Designing an antibody Fv against a putative Se/S carrier protein-like domain

The chemical problem here is a surface with mixed demands. A helical face sets greasy side chains among acids, amides and lysines, while the neighboring loops offer exposed backbone. A binder has to cover the greasy parts while finding partners for the polar groups it buries. Our target is a putative Se/S carrier protein-like domain-containing protein from Clostridiaceae.

Target sequence: MEEYVFITFDSTNFALQAEDYLKKNNFSVTIIPTPREVTQSCGLSIRLNSAGIDEVKEIIGTQKIKIKSIYFLKKENGFKKIEEVKLS

Starting Fv: VH: EVQLVESGGGLVKPGGSLKLSCAASGFTFSNYIMSWVRQSPEKRLEWVATILGSGSSTYYPDSVKGRFTISRDNAKNTLYLQMSSLRSDDTAIYYCTRDRGPDGGLEYWGQGTILTVSS VL: DIVVTQSPKFMSTSAGDRVSITCKARQDISVIMNWYQQKPGQSPKLLIYRDSNRNTGVPDRFTGSGSGTDFTLTISSVQSEDVADYFCQQDRYLPLTFGAGTKLELK

In silico complex, binder last:
């Protein structure tokens, strides 16, 4: 089973701003193409290599980055499931 | 007041090299993503390079990838563009630009420096 | 690369007129659009970011509209200081790409 969290953005600029902030704060992240199943988001997404959802929520709360959505990606029984994380 | 001042343009033969500089002032330089954008004699705008505030990542279009290197010195508030293997179609005004921040867009542009590549 | 088609290339109008400039991305590719103004002899300036948001100091007569693939910059009452070249720029996919520009002149 493969699982990871990724963050999507409205524009390339938001994605690059987030990459800069996260790397400056020593988060391990990877730029990935936005999964095809996610629509109406820019083509760059950020995969979190080690941070969890609570850490992401804290970062968003600082208002240092502007994201569109957070997703879990899970592979089960040979296909992908992508579930949006509710922010509240 | 935000200021971006480019320098280092000139006349270069095809195959040559040149390094552009951009002196930044009036803002905390290391906080901002910086880019180079060029404008051809036909007035076409082309994005050329972007570097993150920390300098940790750089991005280029295929037209210049492998020939141009964007870099920054945050201690000196200076952005650079090292250009090599220059071609006649690199002839342009080169603008240093500062990103608006999280909301997007290239908010500040310098006055530009002219590169002419001619045999 | 996302091609952005900007029209018209040239526009001659009278002061006080309403004018519109359009940019279209490929029909199957949604983008985010920014707009720039370049007055004669000057560097470009950001007018509109993220489709419809005016940058600081931009007069209310400048309006960005549209979404997805079709975008419009409207000047509701053209002033003499609006004589310039106008460029759109998509901000969703690398490489960032600009429209070819529209030259606005007064009669």
């Amino acid at each position: 089973m493969e699982e990871y969290v990724f963050i999507t953005f409205d524009s390339t600029n938001f994605a690059l701003q987030a990459e800069d902030y996260l790397k400056k704060n020593n988060f391990s992240v990877t730029i990935i193409p936005t999964p095809r199943e996610v629509t109406q988001s820019c083509g760059l997404s950020i995969r979190l290599n080690s941070a969890g959802i609570d850490e992401v929520k804290e970062i968003i709360g600082t208002q240092k980055i502007k994201i569109k959505s957070i997703y879990f990606l899970k592979k089960e029984n040979g296909f992908k499931k992508i579930e949006e994380v509710k922010l509240s | 007041e935000v200021q971006l001042v480019e320098s280092g343009g000139g006349l270069v033969k095809p195959g040559g090299s040149l390094k552009l500089s951009c002196a930044a002032s009036g803002f905390t330089f290391s906080n901002y993503i910086m880019s180079w954008v060029r404008q051809s004699p036909e007035k076409r705008l082309e994005w050329v390079a972007t570097i993150l505030g920390s300098g940790s990542s750089t991005y280029y279009p295929d037209s210049v990838k492998g020939r141009f290197t964007i870099s920054r010195d945050n201690a000196k508030n200076t952005l650079y563009l090292q250009m090599s293997s220059l071609r006649s179609d690199d002839t342009a005004i080169y603008y240093c630009t500062r990103d608006r921040g999280p909301d997007g867009g290239l908010e500040y542009w310098g006055q530009g420096t002219i590169l002419t590549v001619s045999s | 690369d996302i091609v952005v088609t900007q029209s018209p290339k040239f526009m001659s109008t009278s002061a006080g007129d309403r004018v519109s400039i359009t940019c279209k991305a490929r029909q199957d590719i949604s983008v985010i659009m920014n707009w720039y103004q370049q007055k004669p002899g000057q560097s470009p300036k950001l007018l509109i970011y993220r489709d419809s948001n005016r940058n600081t100091g931009v007069p209310d007569r400048f309006t960005g509209s549209g979404s997805g693939t079709d975008f419009t910059l409207t000047i509701s009452s053209v002033q003499s200081e609006d004589v310039a070249d106008y460029f759109c720029q998509q901000d969703r996919y690398l490489p960032l790409t600009f429209g070819a520009g529209t030259k606005l002149e007064l009669k």

Every structure and outcome here is computed, judged at the predicted interface rather than measured. Binder residues are marked VH or VL and numbered sequentially along each chain, and unmarked residues belong to the target. At the start, VH lies along the helix from F14 to K24, while VL CDR-L3 meets T12 and the stretch from S41 to L44. Each variant is compared with the working design, the best one so far.

Variant 1. We begin with VH G105P in CDR-H3, where the glycine has no steady target contact. As long as this swap is included, the binder is predicted to outbind the starting design. The proline only brushes N13, and VH P102 loses its contact with F14. The contacts explain little, but proline restricts the backbone and may hold the loop in a useful shape. We keep it.

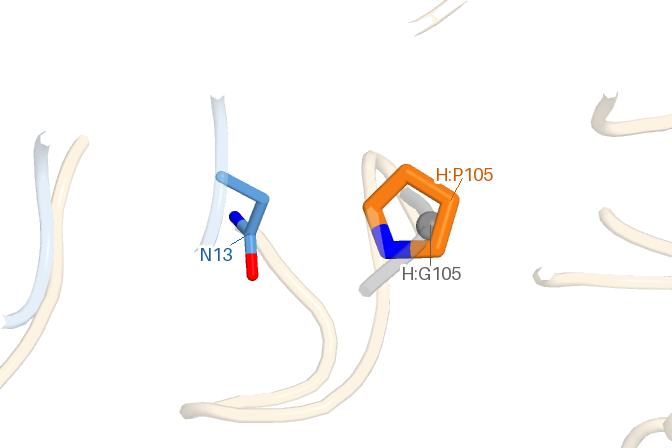
VH G105P beside target N13, with the old side chain gray, the new one orange and target residues blue. The close-ups each come from a single predicted structure, whose polar contacts are dashed; the text goes by what most predictions agree on, which may be fewer bonds.

Variant 2. Next come VH N31D and VL R92K. The CDR-H1 asparagine grazes K24, while the CDR-L3 arginine rests against S41 and C42 and hydrogen-bonds with D10, T12 and G43. The predicted interaction with the target benefits. The aspartate lightly touches D20 and K24. The lysine keeps the S41, C42 and G43 contacts but drops the other bonds, and VL D91 gains a bond to T12. An acid near K24 may help, though neither swap can be credited separately. Both stay.

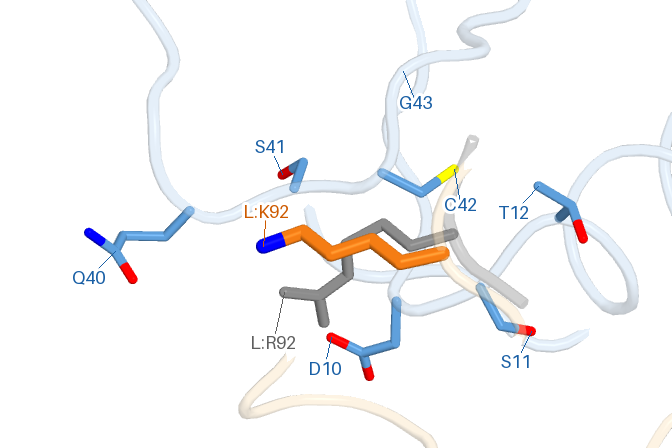
VL R92K with target D10 to T12 and Q40 to G43.

Variant 3. Now take VL D28L and VL L96F. The CDR-L1 aspartate has no steady contact, and the CDR-L3 leucine sits against T12. On this prediction, the pair would make binding weaker. VL L28 finds no partner, and VL F96 still meets T12. CDR-H3 gains contacts with K66 but loses backbone hydrogen bonds to N13 and Q17, so perhaps the larger ring displaces that loop. We keep neither swap.

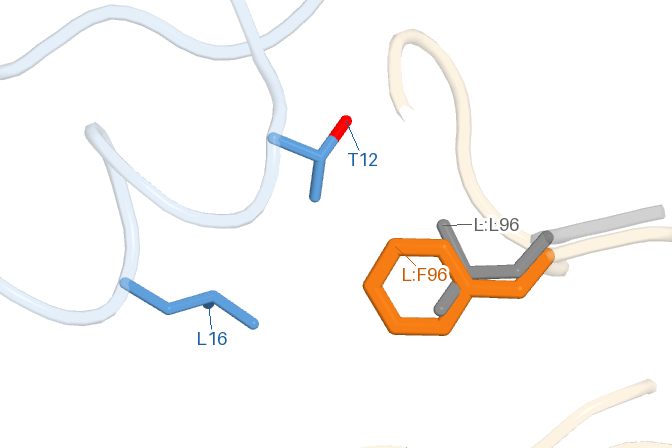
VL L96F with target T12 and L16.

Variant 4. Here we combine VH Y59R and VH D103S. The CDR-H2 tyrosine covers L16 and hydrogen-bonds to E19, while the CDR-H3 aspartate skims N13 and F14. Carrying both, the binder is probably far weaker than the working design. The prediction cannot place it reliably on the target. Losing tyrosine's combination of ring and hydroxyl is a plausible cause, though the swaps are not separated. Both are dropped.

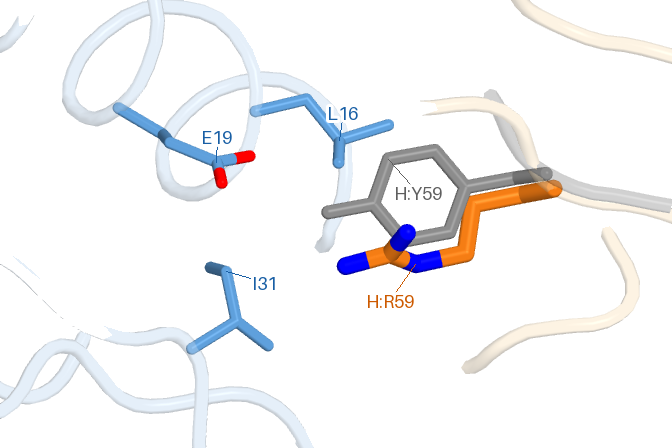
VH Y59R with target L16, E19 and I31.

Variant 5. VH S57Y replaces a CDR-H2 serine that hydrogen-bonds to both E19 and K23. As long as it is included, the binder is expected to fall far short of the working design. No dependable binding arrangement emerges. Tyrosine also has a hydroxyl, but carries it much farther out, probably too far to serve this charged pair. The serine stays.

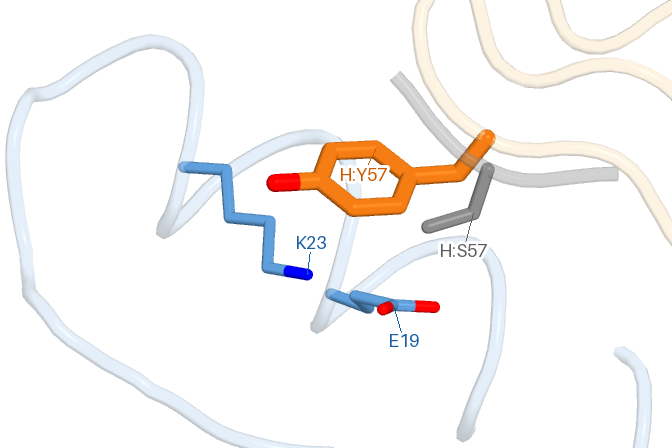
VH S57Y with target E19 and K23.

Variant 6. We try VH S54N with VL I32L. The CDR-H2 serine bonds to D20 through side chain and backbone and touches K24, while the CDR-L1 isoleucine contacts S11. The modelled interaction suffers. The asparagine retains K24 but loses both bonds to D20, and the leucine adds D10. The lost bonds may outweigh that added contact. Neither swap goes forward.

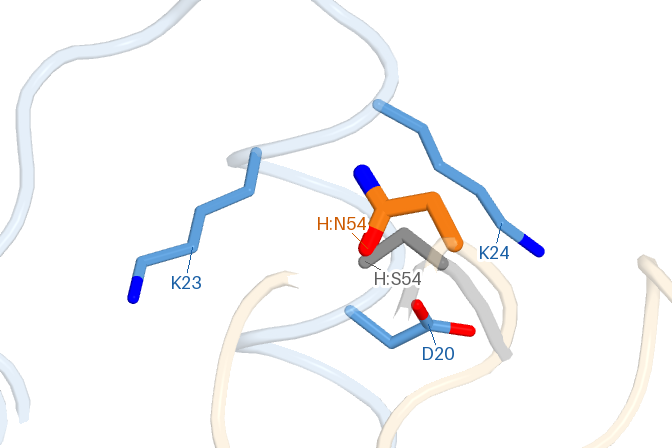
VH S54N with target D20, K23 and K24.

Variant 7. This one pairs VH D31E with VH G53N. The aspartate grazes D20 and K24, and the CDR-H2 glycine bonds to D20 through its backbone. On this prediction, the pair would make binding much weaker. The asparagine keeps that bond and presses against D20, but the glutamate has no steady partner, and VH S30 and VH S54 both lose K24. The added bulk may push these loops off the helix. We discard both.

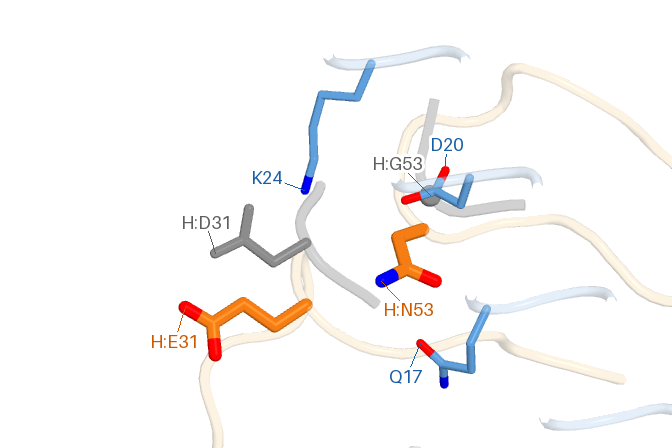
VH G53N and VH D31E with target Q17, D20 and K24.

Variant 8. VH G104Y changes a CDR-H3 glycine whose backbone bonds to N13. Carrying it, the binder is probably no different in strength from the working design. The tyrosine merely brushes N13. VH P102 gains Q17 and VL I32 gains D10, while VH S54 loses a bond to D20, so gains and losses may cancel. We retain the glycine.

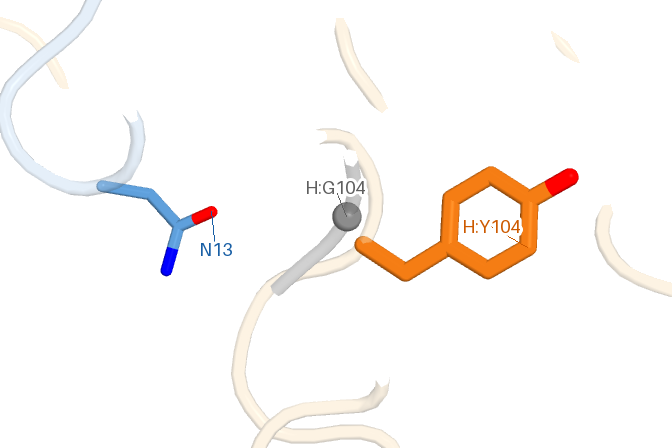
VH G104Y beside target N13.

Variant 9. VL I32F changes the isoleucine that contacts S11. As long as it is included, the binder is predicted to outbind the working design. The ring spans D10, S11 and F14, while VL R50 lets go of F14. VL K92 gains hydrogen bonds to D10 and T12, although its C42 contact and a VL D91 bond to T12 disappear. A broad aromatic face seems to cover this patch better than a branched chain. We carry it forward.

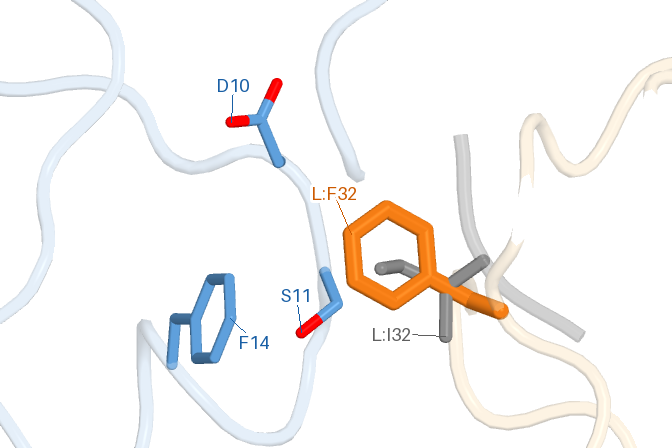
VL I32F with target D10, S11 and F14.

Variant 10. VL D91E lengthens a CDR-L3 acid that bonds to T12 backbone to backbone. The computed interaction is essentially unaffected. Glutamate makes the same bond, presumably because the extra carbon leaves the main chain in place. The working design stays as it is.

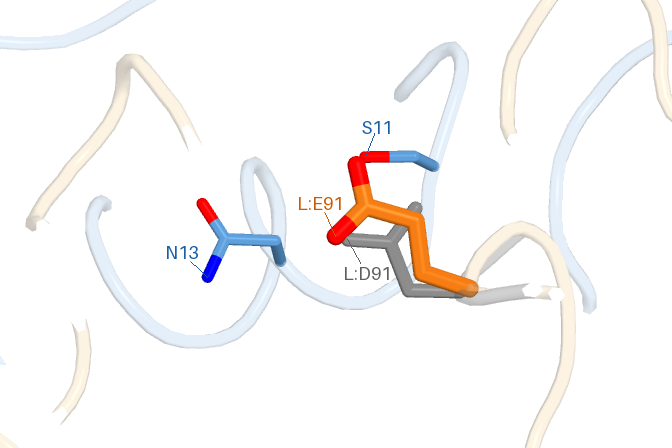
VL D91E with target S11 and N13.

Variant 11. In CDR-H3 we make VH R100N and VH G101E. The arginine has no steady contact, and the glycine's backbone bonds to Q17. On this prediction, the pair would make binding weaker. The asparagine also lacks a partner, and the glutamate only grazes Q17, without the bond. Glycine may permit a backbone shape that glutamate disfavors, and the pair also makes the loop more negative. Both are set aside.

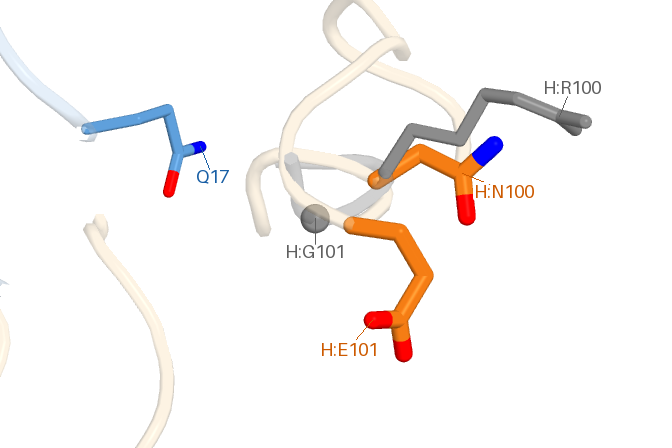
VH G101E and VH R100N with target Q17.

Variant 12. VH L52F enlarges a CDR-H2 leucine nestled against L16, E19 and D20. Carrying it, the binder is probably much weaker than the working design. The model finds no trustworthy placement for it. The likely reason is that a rigid ring cannot fit where leucine lies close against the helix. The leucine stays.

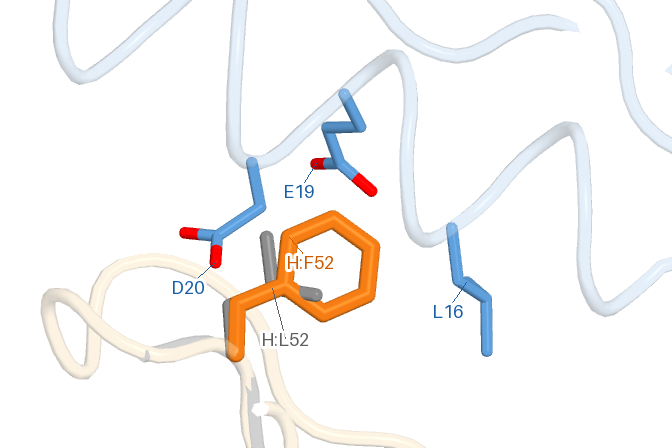
VH L52F laid onto the earlier design's pose, with target L16, E19 and D20.

Variant 13. We combine VH G53S with VL D91E, at positions that bond through their backbones to D20 and T12, respectively. As long as both are included, the binder is expected to outbind the working design. Those bonds persist, and the serine adds hydrogen bonds to D20 and K24. In exchange, VH S30 loses its bond to K24, VH L52 its L16 contact, and VH S54 its backbone bond to D20. Since VL D91E alone was neutral, the serine probably supplies the gain, with a hydroxyl small enough to fit where asparagine may have crowded. We keep both.

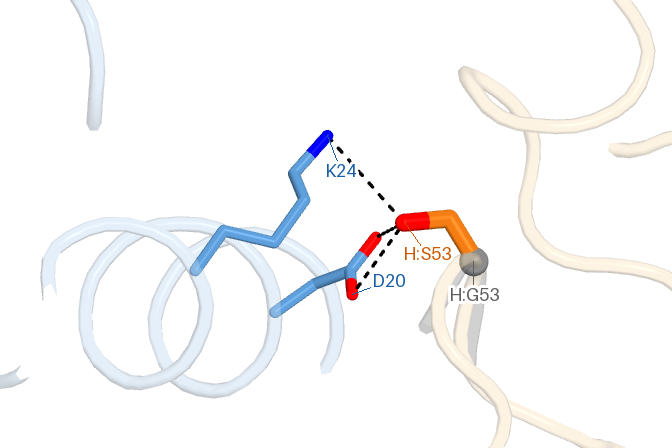
VH G53S with target D20 and K24.

Variant 14. Now VH R100N is paired with VH E107D, both at CDR-H3 positions without steady target contacts. The predicted interaction is about the same, and neither new residue finds a partner. This points toward VH G101E as the trouble in variant 11, without proving it. We adopt neither swap.

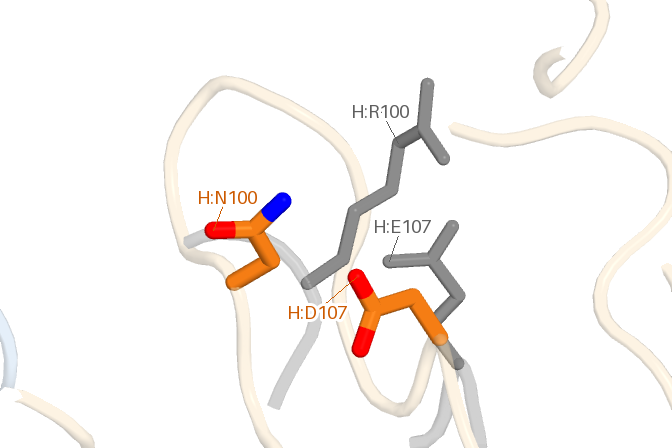
VH R100N and VH E107D, with no target residue close enough to be drawn.

Variant 15. Consider VH P105V with VL K92I. The proline now rests against N13, and the lysine bonds to T12 and to the backbones of D10 and Q40. On this prediction, the pair would make binding weaker. Valine only skims N13. Isoleucine keeps the T12 bonds and touches C42, and VL Y93 gains contacts, but the bonds to D10 and Q40 vanish. Losing either the lysine's amine or the proline's rigidity could be responsible. Both swaps are dropped.

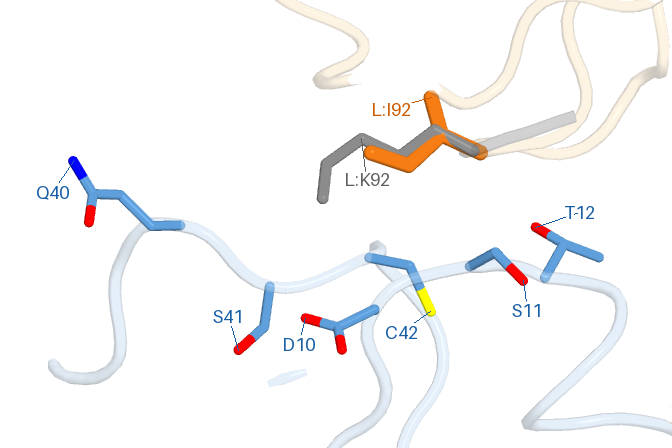
VL K92I with target D10 to T12 and Q40 to C42.

The best design overall is variant 13, which carries VH N31D, G53S and G105P with VL I32F, D91E and R92K. Its interface is confidently modelled, and it is predicted to bind far better than the starting Fv.

Final Fv: VH: EVQLVESGGGLVKPGGSLKLSCAASGFTFSDYIMSWVRQSPEKRLEWVATILSSGSSTYYPDSVKGRFTISRDNAKNTLYLQMSSLRSDDTAIYYCTRDRGPDGPLEYWGQGTILTVSS VL: DIVVTQSPKFMSTSAGDRVSITCKARQDISVFMNWYQQKPGQSPKLLIYRDSNRNTGVPDRFTGSGSGTDFTLTISSVQSEDVADYFCQQEKYLPLTFGAGTKLELK

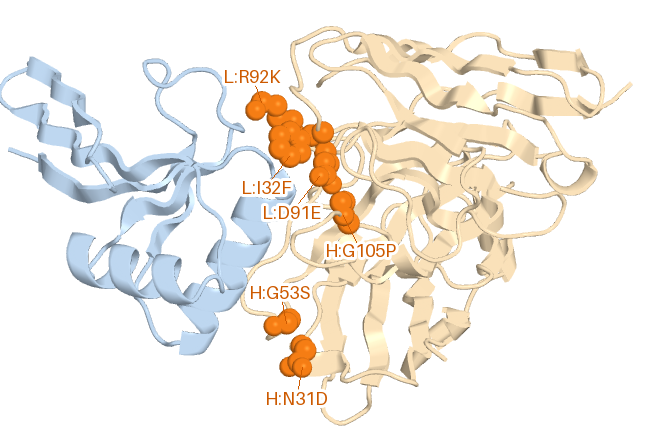
The whole final complex, with the target pale blue, the binder pale orange and side chains that differ from the start as orange spheres.

So what does this target want? Along the helix, the predictions favor small hydroxyls at VH S53 and VH S57, each serving an acid and a lysine. They favor retaining VH S54, with VH I33, L52 and Y59 lying against the stretch from L16 to D20. In CDR-H3, they favor proline at VH 105 beside N13, with VH G101 retained and VH D99 bonding to Q17.

On the VL side, they favor an aromatic ring at VL 32 over D10, S11 and F14, and a lysine at VL 92 reaching target backbone. CDR-L3 holds T12 largely through its own backbone, and either acid serves at VL 91. Above all, the predictions argue against large rings at VH 52 and VH 57, and they suggest caution about replacing VH Y59 or going larger than serine at VH 53.